Scientist: A phenylalanine on one of the target's strands lies in the middle of this site, with helices and loops around it. The target is a bacterial response regulator, and the design is a 94-residue minibinder.

Target: MLNVLIITKTPRATGDVKQALRNVNINSFMSHPEDFEKIWLTQFHLVYIEPPMDEFEYEQCIKKVRGSNWQIPILLHHKPEKTIHNSCILPQSTKPKELALLMRSIARPKTITPKIRIKYKDLVLDIDKRTVKRGEKTLELRNKEFCMLELLMEKKGRTVTKRELTEILWDSQTTLLSNTLESHMSKLRKKIDREFKRKLIHTVPFVGYRLE

Starting design: SDYLQDEIRYSVQQVRQFIKWVAEQGSSPENIRALRRILRILERMARSGDLDEIERLLEEVERESEKLRPQSRDMILIVVRKLRRILREARAQQ

Structure prediction before any mutation:
Amino acid sequence: MLNVLIITKTPRATGDVKQALRNVNINSFMSHPEDFEKIWLTQFHLVYIEPPMDEFEYEQCIKKVRGSNWQIPILLHHKPEKTIHNSCILPQSTKPKELALLMRSIARPKTITPKIRIKYKDLVLDIDKRTVKRGEKTLELRNKEFCMLELLMEKKGRTVTKRELTEILWDSQTTLLSNTLESHMSKLRKKIDREFKRKLIHTVPFVGYRLE
Amino acid sequence: SDYLQDEIRYSVQQVRQFIKWVAEQGSSPENIRALRRILRILERMARSGDLDEIERLLEEVERESEKLRPQSRDMILIVVRKLRRILREARAQQ
Repeated sequence: MLNVLIITKTPRATGDVKQALRNVNINSFMSHPEDFEKIWLTQFHLVYIEPPMDEFEYEQCIKKVRGSNWQIPILLHHKPEKTIHNSCILPQSTKPKELALLMRSIARPKTITPKIRIKYKDLVLDIDKRTVKRGEKTLELRNKEFCMLELLMEKKGRTVTKRELTEILWDSQTTLLSNTLESHMSKLRKKIDREFKRKLIHTVPFVGYRLE
Repeated sequence: SDYLQDEIRYSVQQVRQFIKWVAEQGSSPENIRALRRILRILERMARSGDLDEIERLLEEVERESEKLRPQSRDMILIVVRKLRRILREARAQQ
């Protein structure tokens, strides 16, 4: 079974598409472009950006998807200005059954699976099982600590700003309190680095954090 | 209205299928139990004809989603945001 995210402004018009996707064992989730914020894409096999959508909004959706996940296939309704990694352009006048078969073809290869494992030096993170090891030591992280670590590892040594961490990990209604983020990061740092000579989590003063 | 009720029923099926999928991926029993509580709330919502009750149940789903792993929470939030938008449209038609 495949999980597909459809970014659409016209979900009422998708009844035939929903049925066609169900017939090929695709679980489709629909989001308005304005509601598509701070979404972890690791549970989806494909993203489809459906018309109508103006060019600015279209490019912003593509940027959001690639900023969240570099590898997830994106199905697009017209060619973007820049070439997009792992993308496919939907032929004009594609019927619902043709769309469903195309989605299975793009999303499917050998993968209903893979559990995503991220490795950096002696740190190993299993996203599906939500387990973390450093060397031989299994670490017990709280949900926010795990998500902070996952984001830092995904960025591979780039600085992640305090704003990025807050916006991605906390909902839009969370008051941005610097001591809340710093408290979670302090607990994460103690669990990751305390018993090791090589410190992996580094503070970039006034900016944020990175894994190095 | 009929569209809102159809979309709630569709969301029940979506979440049921998602629970099966995350169980196959080896999700923790705690995460699965939280998803099943959410499924039961959606099933109650599907039987309701009262827009105020549907809104309260959506708030309850959102509160329960805070107990989920972030990736599961984000899948549920997509459902909540979709249904909330449809609910606003239904209220505007009254």

Colleague: That is the target's Phe29, and the binder's first and fourth helices meet over it. Every structure and binding verdict here comes from computation, with nothing measured.

Scientist: Each candidate alters the binder and is compared with the working design, the best so far. How does Y3M+M75T fare? Tyr3 rests on the target's Arg12 and hydrogen-bonds to its backbone, while Met75, in the fourth helix, contacts the target's Asn3, Phe29, Gln43 and Phe44.

Colleague: It ranks far worse, and no reliable binding arrangement emerges. Threonine may be too short to fill that partly aromatic patch, but either change could be responsible.

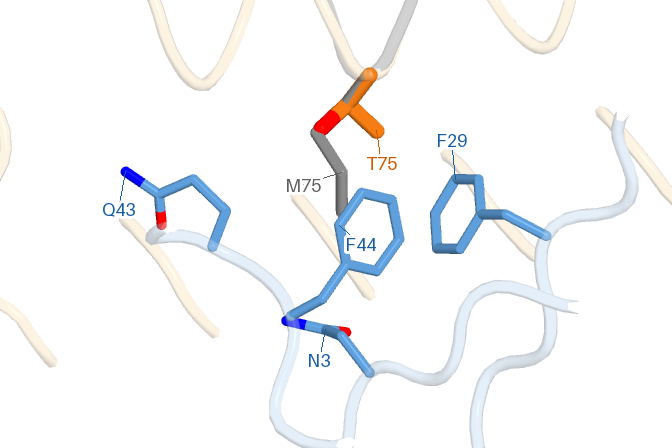
M75T overlaid on the earlier pose near Asn3, Phe29, Gln43 and Phe44, with the old side chain gray, the new one orange and target residues blue. In every panel, a dashed line is a polar contact in that particular model; a bond that most other predictions lack is treated as absent in the text.

Scientist: What about M75D alone, replacing the same methionine against the target's Phe29 and Phe44?

Colleague: Predicted affinity decreases sharply, and the binder's placement is again uncertain. Burying a charge against aromatic rings is costly, and aspartate and threonine both lack methionine's long, nonpolar reach.

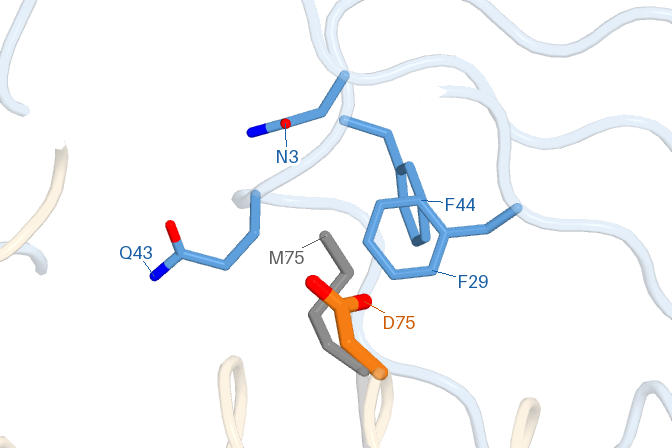
M75D overlaid on the earlier pose, with the target's Asn3, Phe29, Gln43 and Phe44.

Scientist: Farther along that helix, Arg85 lies against the target's His32 and forms salt bridges with Glu34 and Asp35. What does R85K do?

Colleague: It underperforms badly in silico, with no dependable model of the complex. Lysine keeps the charge, so the likely loss is arginine's flat guanidinium group, which can span neighboring carboxylates and lie against a histidine.

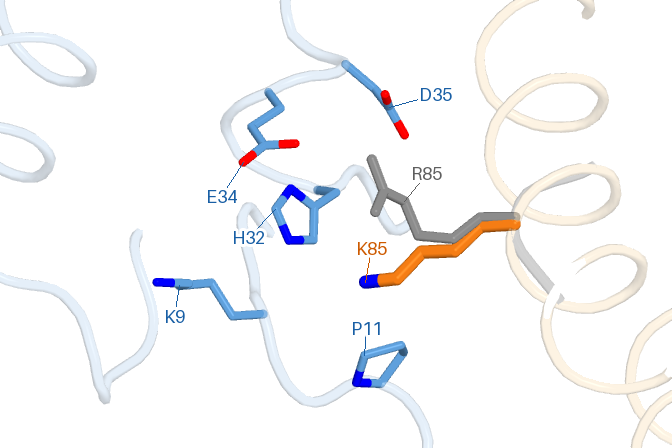
R85K overlaid on the earlier pose, near the target's His32, Glu34 and Asp35.

Scientist: And Q14Y, in the first helix? Gln14 touches the target's Phe29 and makes hydrogen bonds involving the backbone at Asn27 and Ser28.

Colleague: That candidate is expected to be a much weaker binder, and its position on the target is unresolved. A bulky ring probably cannot reproduce glutamine's close fit along the strand.

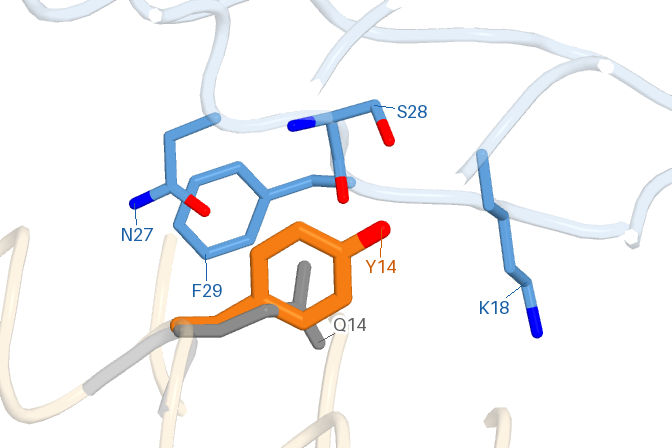
Q14Y overlaid on the earlier pose, beside the target's Asn27, Ser28 and Phe29.

Scientist: How about Y3F+R81N? Tyr3 has its contact and hydrogen bond with the target's Arg12, and Arg81, in the fourth helix, leans on Asp35 and bonds to its backbone.

Colleague: The pair ranks better and becomes the working design. Phe3 stays against Arg12 and Asn81 against Asp35, without the old hydrogen bonds, while the binder's Gln71 gains a backbone hydrogen bond with the target's Gln43. The lost bonds seem dispensable, but neither change can be credited separately.

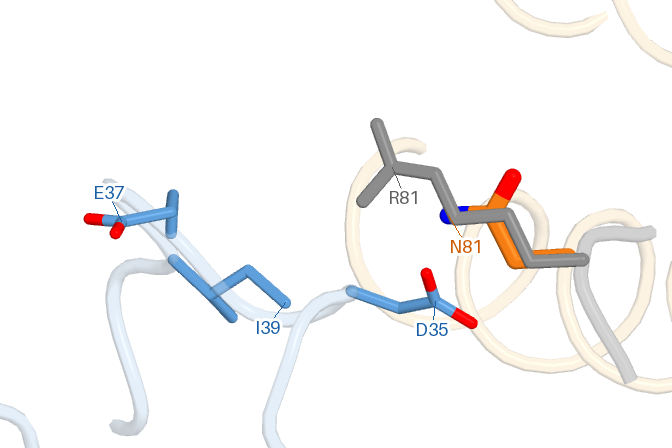
R81N with the target's Asp35, Glu37 and Ile39.

Scientist: What happens with D74E+R85K? Asp74 now only grazes the target's Ile39, Trp40 and Gln43, and Arg85 still engages His32, Glu34 and Asp35.

Colleague: It is predicted to destabilize the complex severely, leaving no trustworthy pose. R85K alone has a similar effect in the starting design, so this says little about Glu74.

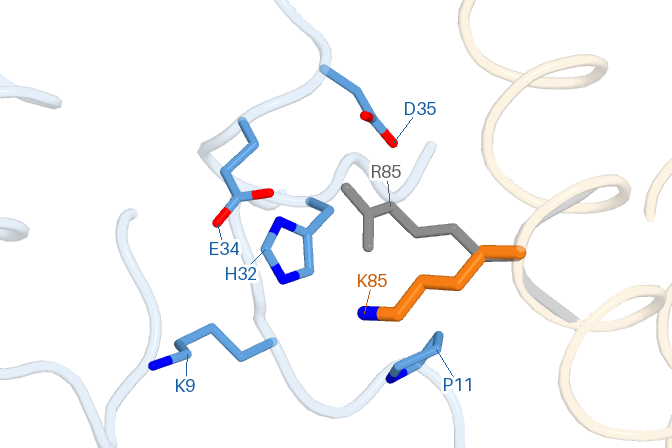
R85K overlaid on the earlier pose, beside the target's His32, Glu34 and Asp35.

Scientist: Trp21, in the first helix, covers the target's Met1, Gln43 and His45. What is the result of W21Q?

Colleague: Predicted affinity decreases. Gln21 touches Met1 and hydrogen-bonds to its backbone and to the target's Asn3, and the binder's Gln13 and Gln14 add bonds to Arg22 and Asn27. However, position 21 loses Gln43 and His45, and Gln71 loses its backbone bond. The new polar contacts apparently cannot replace a broad ring.

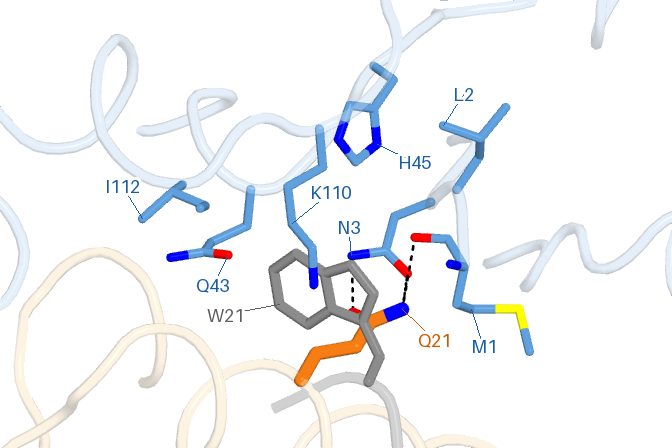
W21Q near the target's Met1, Asn3, Gln43 and His45.

Scientist: A turn earlier, Gln17 rests against the target's Met1. How does Q17N compare?

Colleague: It outperforms the working design in silico and is carried forward. The shorter Asn17 still touches Met1, so the contacts offer no clear explanation.

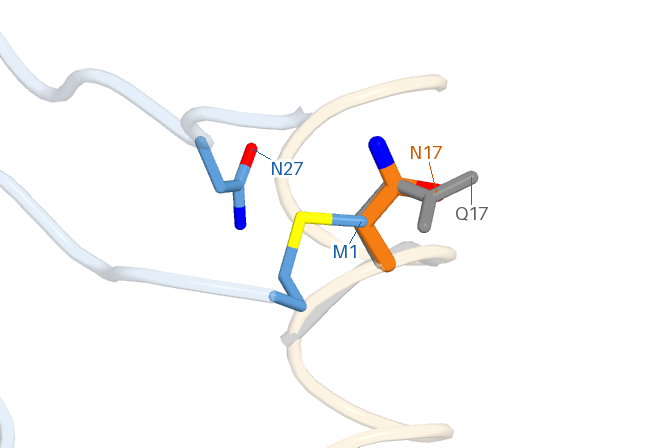
Q17N beside the target's Met1 and Asn27.

Scientist: What does R85K do in this background, where Arg85 lies against the target's His32 and Asp35 and pairs with Glu34 and Asp35?

Colleague: It ranks far worse, and lysine shows no settled interaction. Positive charge alone again seems insufficient for this acidic loop.

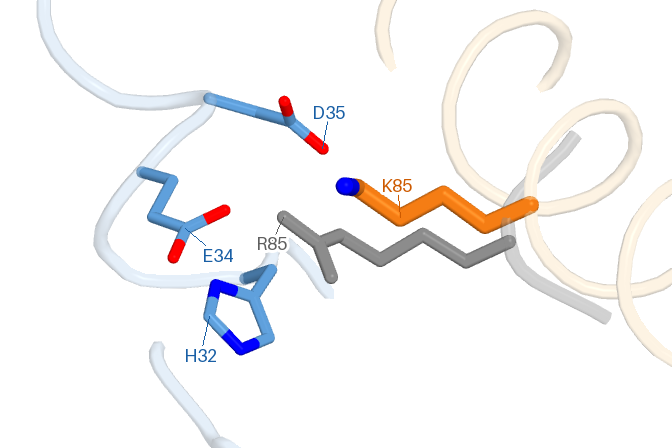
R85K with the target's His32, Glu34 and Asp35.

Scientist: And E89M? Glu89, near the end of the fourth helix, has a salt bridge with the target's Arg12 in the working design.

Colleague: A weaker binder is expected. Met89 finds no lasting partner on the target, and losing the charge pair may account for the drop in this background.

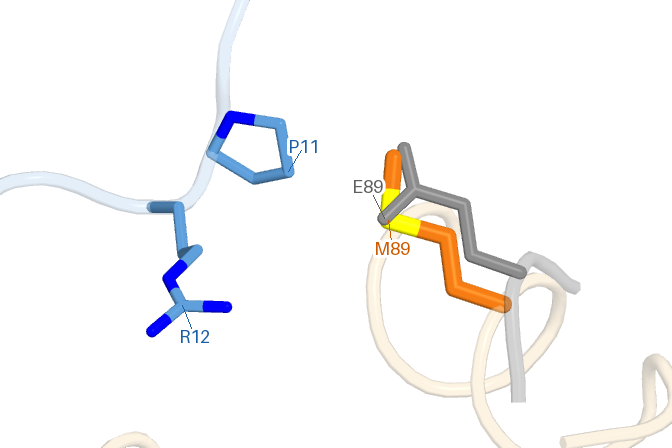
E89M near the target's Pro11 and Arg12.

Scientist: How does R85A fare, replacing the arginine that meets the target's His32, Glu34 and Asp35?

Colleague: Predicted affinity decreases steeply. Ala85 makes no consistent contact, presumably because it has neither the reach nor the charge for that loop.

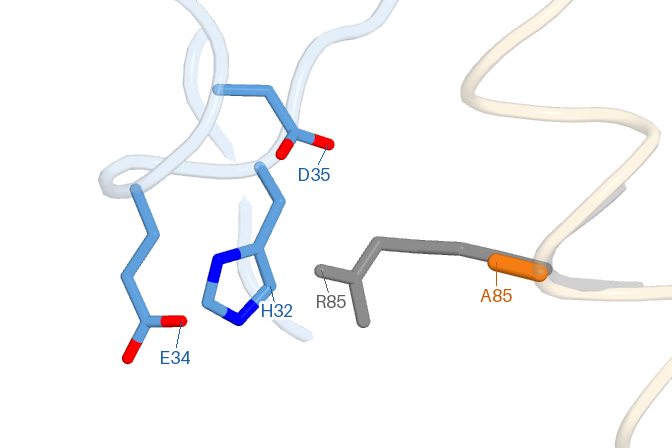
R85A with the target's His32, Glu34 and Asp35.

Scientist: Lys82, on the same helix, only brushes the target's Met30. What about K82Y?

Colleague: It is predicted to stabilize the complex and joins the working design. Tyr82 settles against the target's Pro11 and Met30, nonpolar surfaces that likely suit a ring better than a charged chain. The binder's Arg69 and Pro70 also pick up the target's Lys129, while Gln71 loses its backbone bond to Gln43.

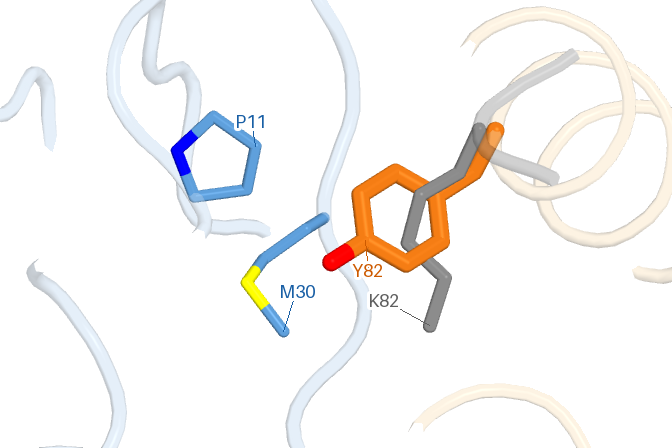
K82Y beside the target's Pro11 and Met30.

Scientist: What does V79F do? Val79 sits directly against the target's Phe29.

Colleague: It underperforms in silico. Phe79 still meets Phe29, and the binder's Trp21 and Asp74 gain contact with the target's Met1 and Trp40, so the contacts alone don't explain it. A larger side chain may crowd a spot that valine already fills.

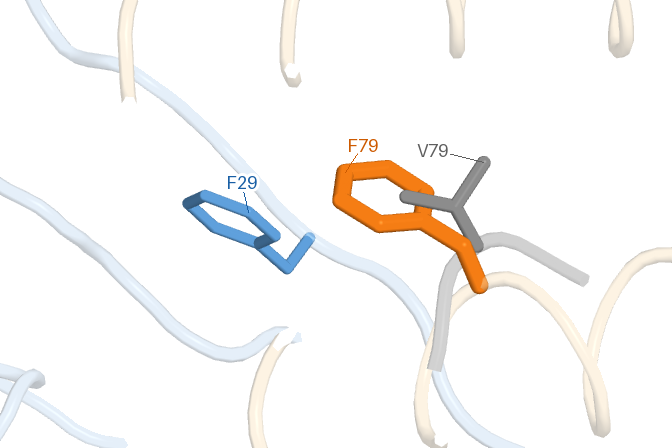
V79F with the target's Phe29.

Scientist: How about P70L+R85V? Pro70, at the start of the fourth helix, touches the target's Asp128 and Lys129, and Arg85 holds His32, Glu34 and Asp35.

Colleague: That combination ranks far worse. Leu70 lies against the target's Trp40, and Val85 scarcely reaches Asp35. The missing arginine is the likelier cause, given the other replacements there, though leucine's effect is not isolated.

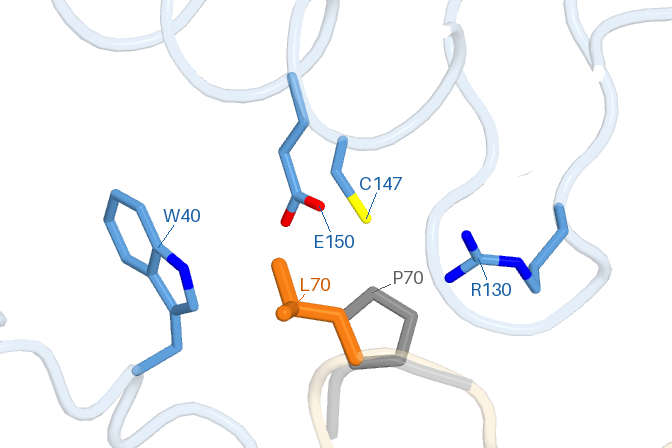
P70L, with the old binder overlaid on the new pose, near the target's Trp40 and Arg130.

Scientist: Asn81 now makes only glancing contact with the target's Asp35. What happens with N81A?

Colleague: Predicted affinity is essentially unchanged, so Asn81 stays. Ala81 is just as marginal. The binder's Tyr10 gains the target's Met30, while Arg69 and Pro70 lose Lys129. The asparagine side chain seems to contribute little.

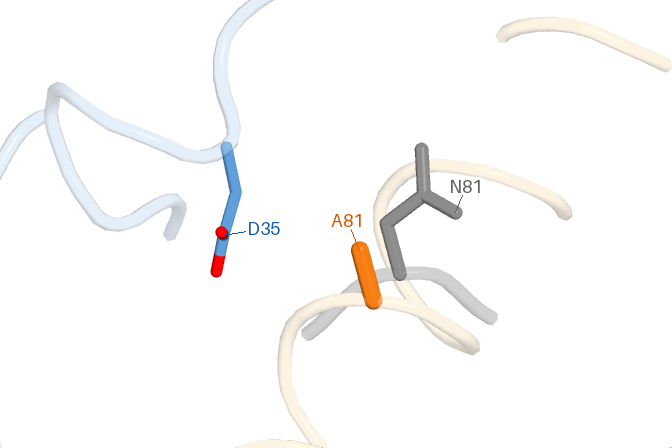
N81A beside the target's Asp35.

Scientist: And P70V+E89L? Pro70 lies against the target's Asp128 and Lys129, while Glu89 by now hardly touches Arg12.

Colleague: It ranks about the same and is not kept. Val70 meets the target's Arg130, and Leu89 has no steady partner. The fourth helix trades contact with the target's Ile39 for Trp40. With its salt bridge already gone, Glu89 may have little to lose, although the changes could also offset each other.

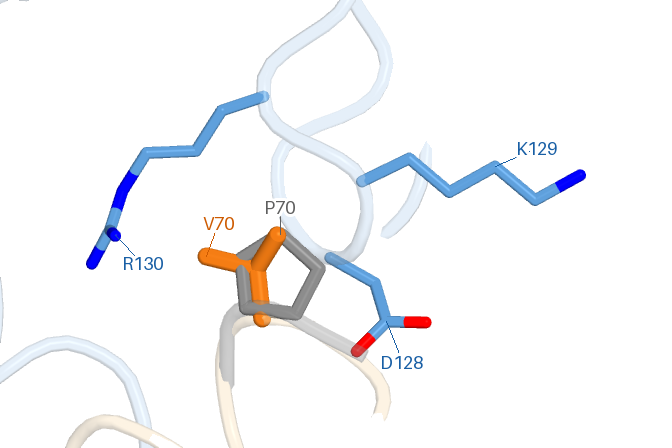
P70V near the target's Asp128, Lys129 and Arg130.

Scientist: In the first helix, Tyr10 contacts the target's Lys18 and Arg22 and hydrogen-bonds to Ser28, including its backbone. What does Y10F do?

Colleague: It performs about equally in silico, so Tyr10 remains. Phe10 keeps Lys18 but loses Arg22 and the Ser28 bonds, while Gln71 regains its backbone bond to the target's Gln43. The hydroxyl appears optional.

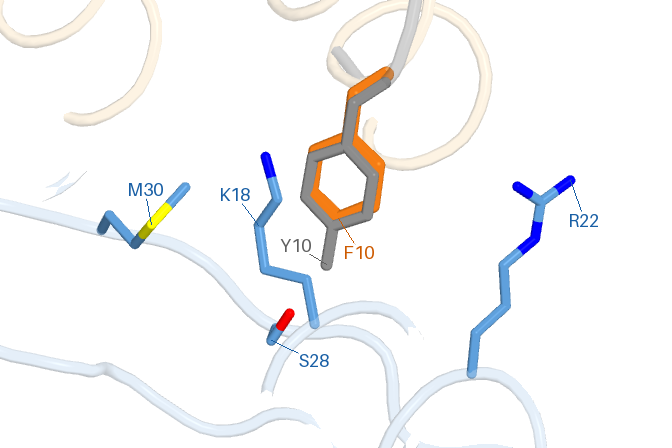
Y10F with the target's Lys18, Arg22, Ser28 and Met30.

Scientist: Asn17 now touches the target's Met1 and Asn27. How does N17L compare?

Colleague: It is expected to bind about as strongly, and the working design stands. Leu17 keeps the same partners, while the binder's Asp74 and Ile78 lose the target's Ile39 and a few contacts form elsewhere, including a hydrogen bond from Asp74 to Trp40. Asparagine and leucine are similar in shape and shorter than glutamine, so fit may matter more than polarity here.

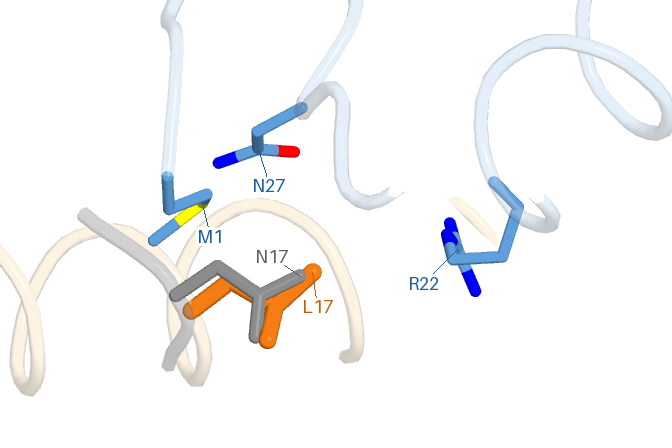
N17L near the target's Met1, Arg22 and Asn27.

Scientist: Which design comes out best overall?

Colleague: The one carrying Y3F+Q17N+R81N+K82Y. It ranks far better than the start, and its interface is predicted with confidence.

Final design: SDFLQDEIRYSVQQVRNFIKWVAEQGSSPENIRALRRILRILERMARSGDLDEIERLLEEVERESEKLRPQSRDMILIVVNYLRRILREARAQQ

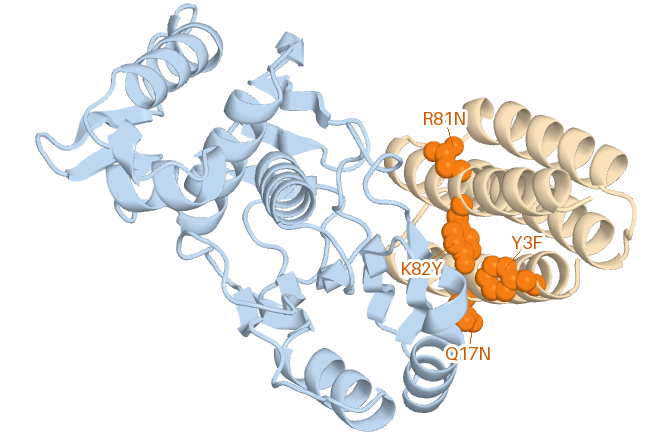
The whole final complex, with the target pale blue, the binder pale orange and the side chains that differ from the start as orange spheres.

Scientist: What does this target want from a binder?

Colleague: The predictions favor a close-fitting nonpolar center, with the binder's Met75, Ile78 and Val79 over the patch formed by the target's Phe29 and Phe44, and Gln14 bonding along the adjoining strand. They favor arginine specifically at binder position 85, facing His32, Glu34 and Asp35. Around the edges, they favor Trp21 against the target's Gln43 and His45, and Tyr82 against Pro11 and Met30.

The best design also has rings at binder positions 3 and 10, beside the target's Arg12 and Lys18, and their hydroxyls seem unnecessary. Position 17 does well with asparagine or leucine, and 81 with asparagine or alanine. The predictions argue against a short polar or charged residue at 75, bulky rings at 14 or 79, trading Trp21 for glutamine, and replacing Arg85, even with lysine.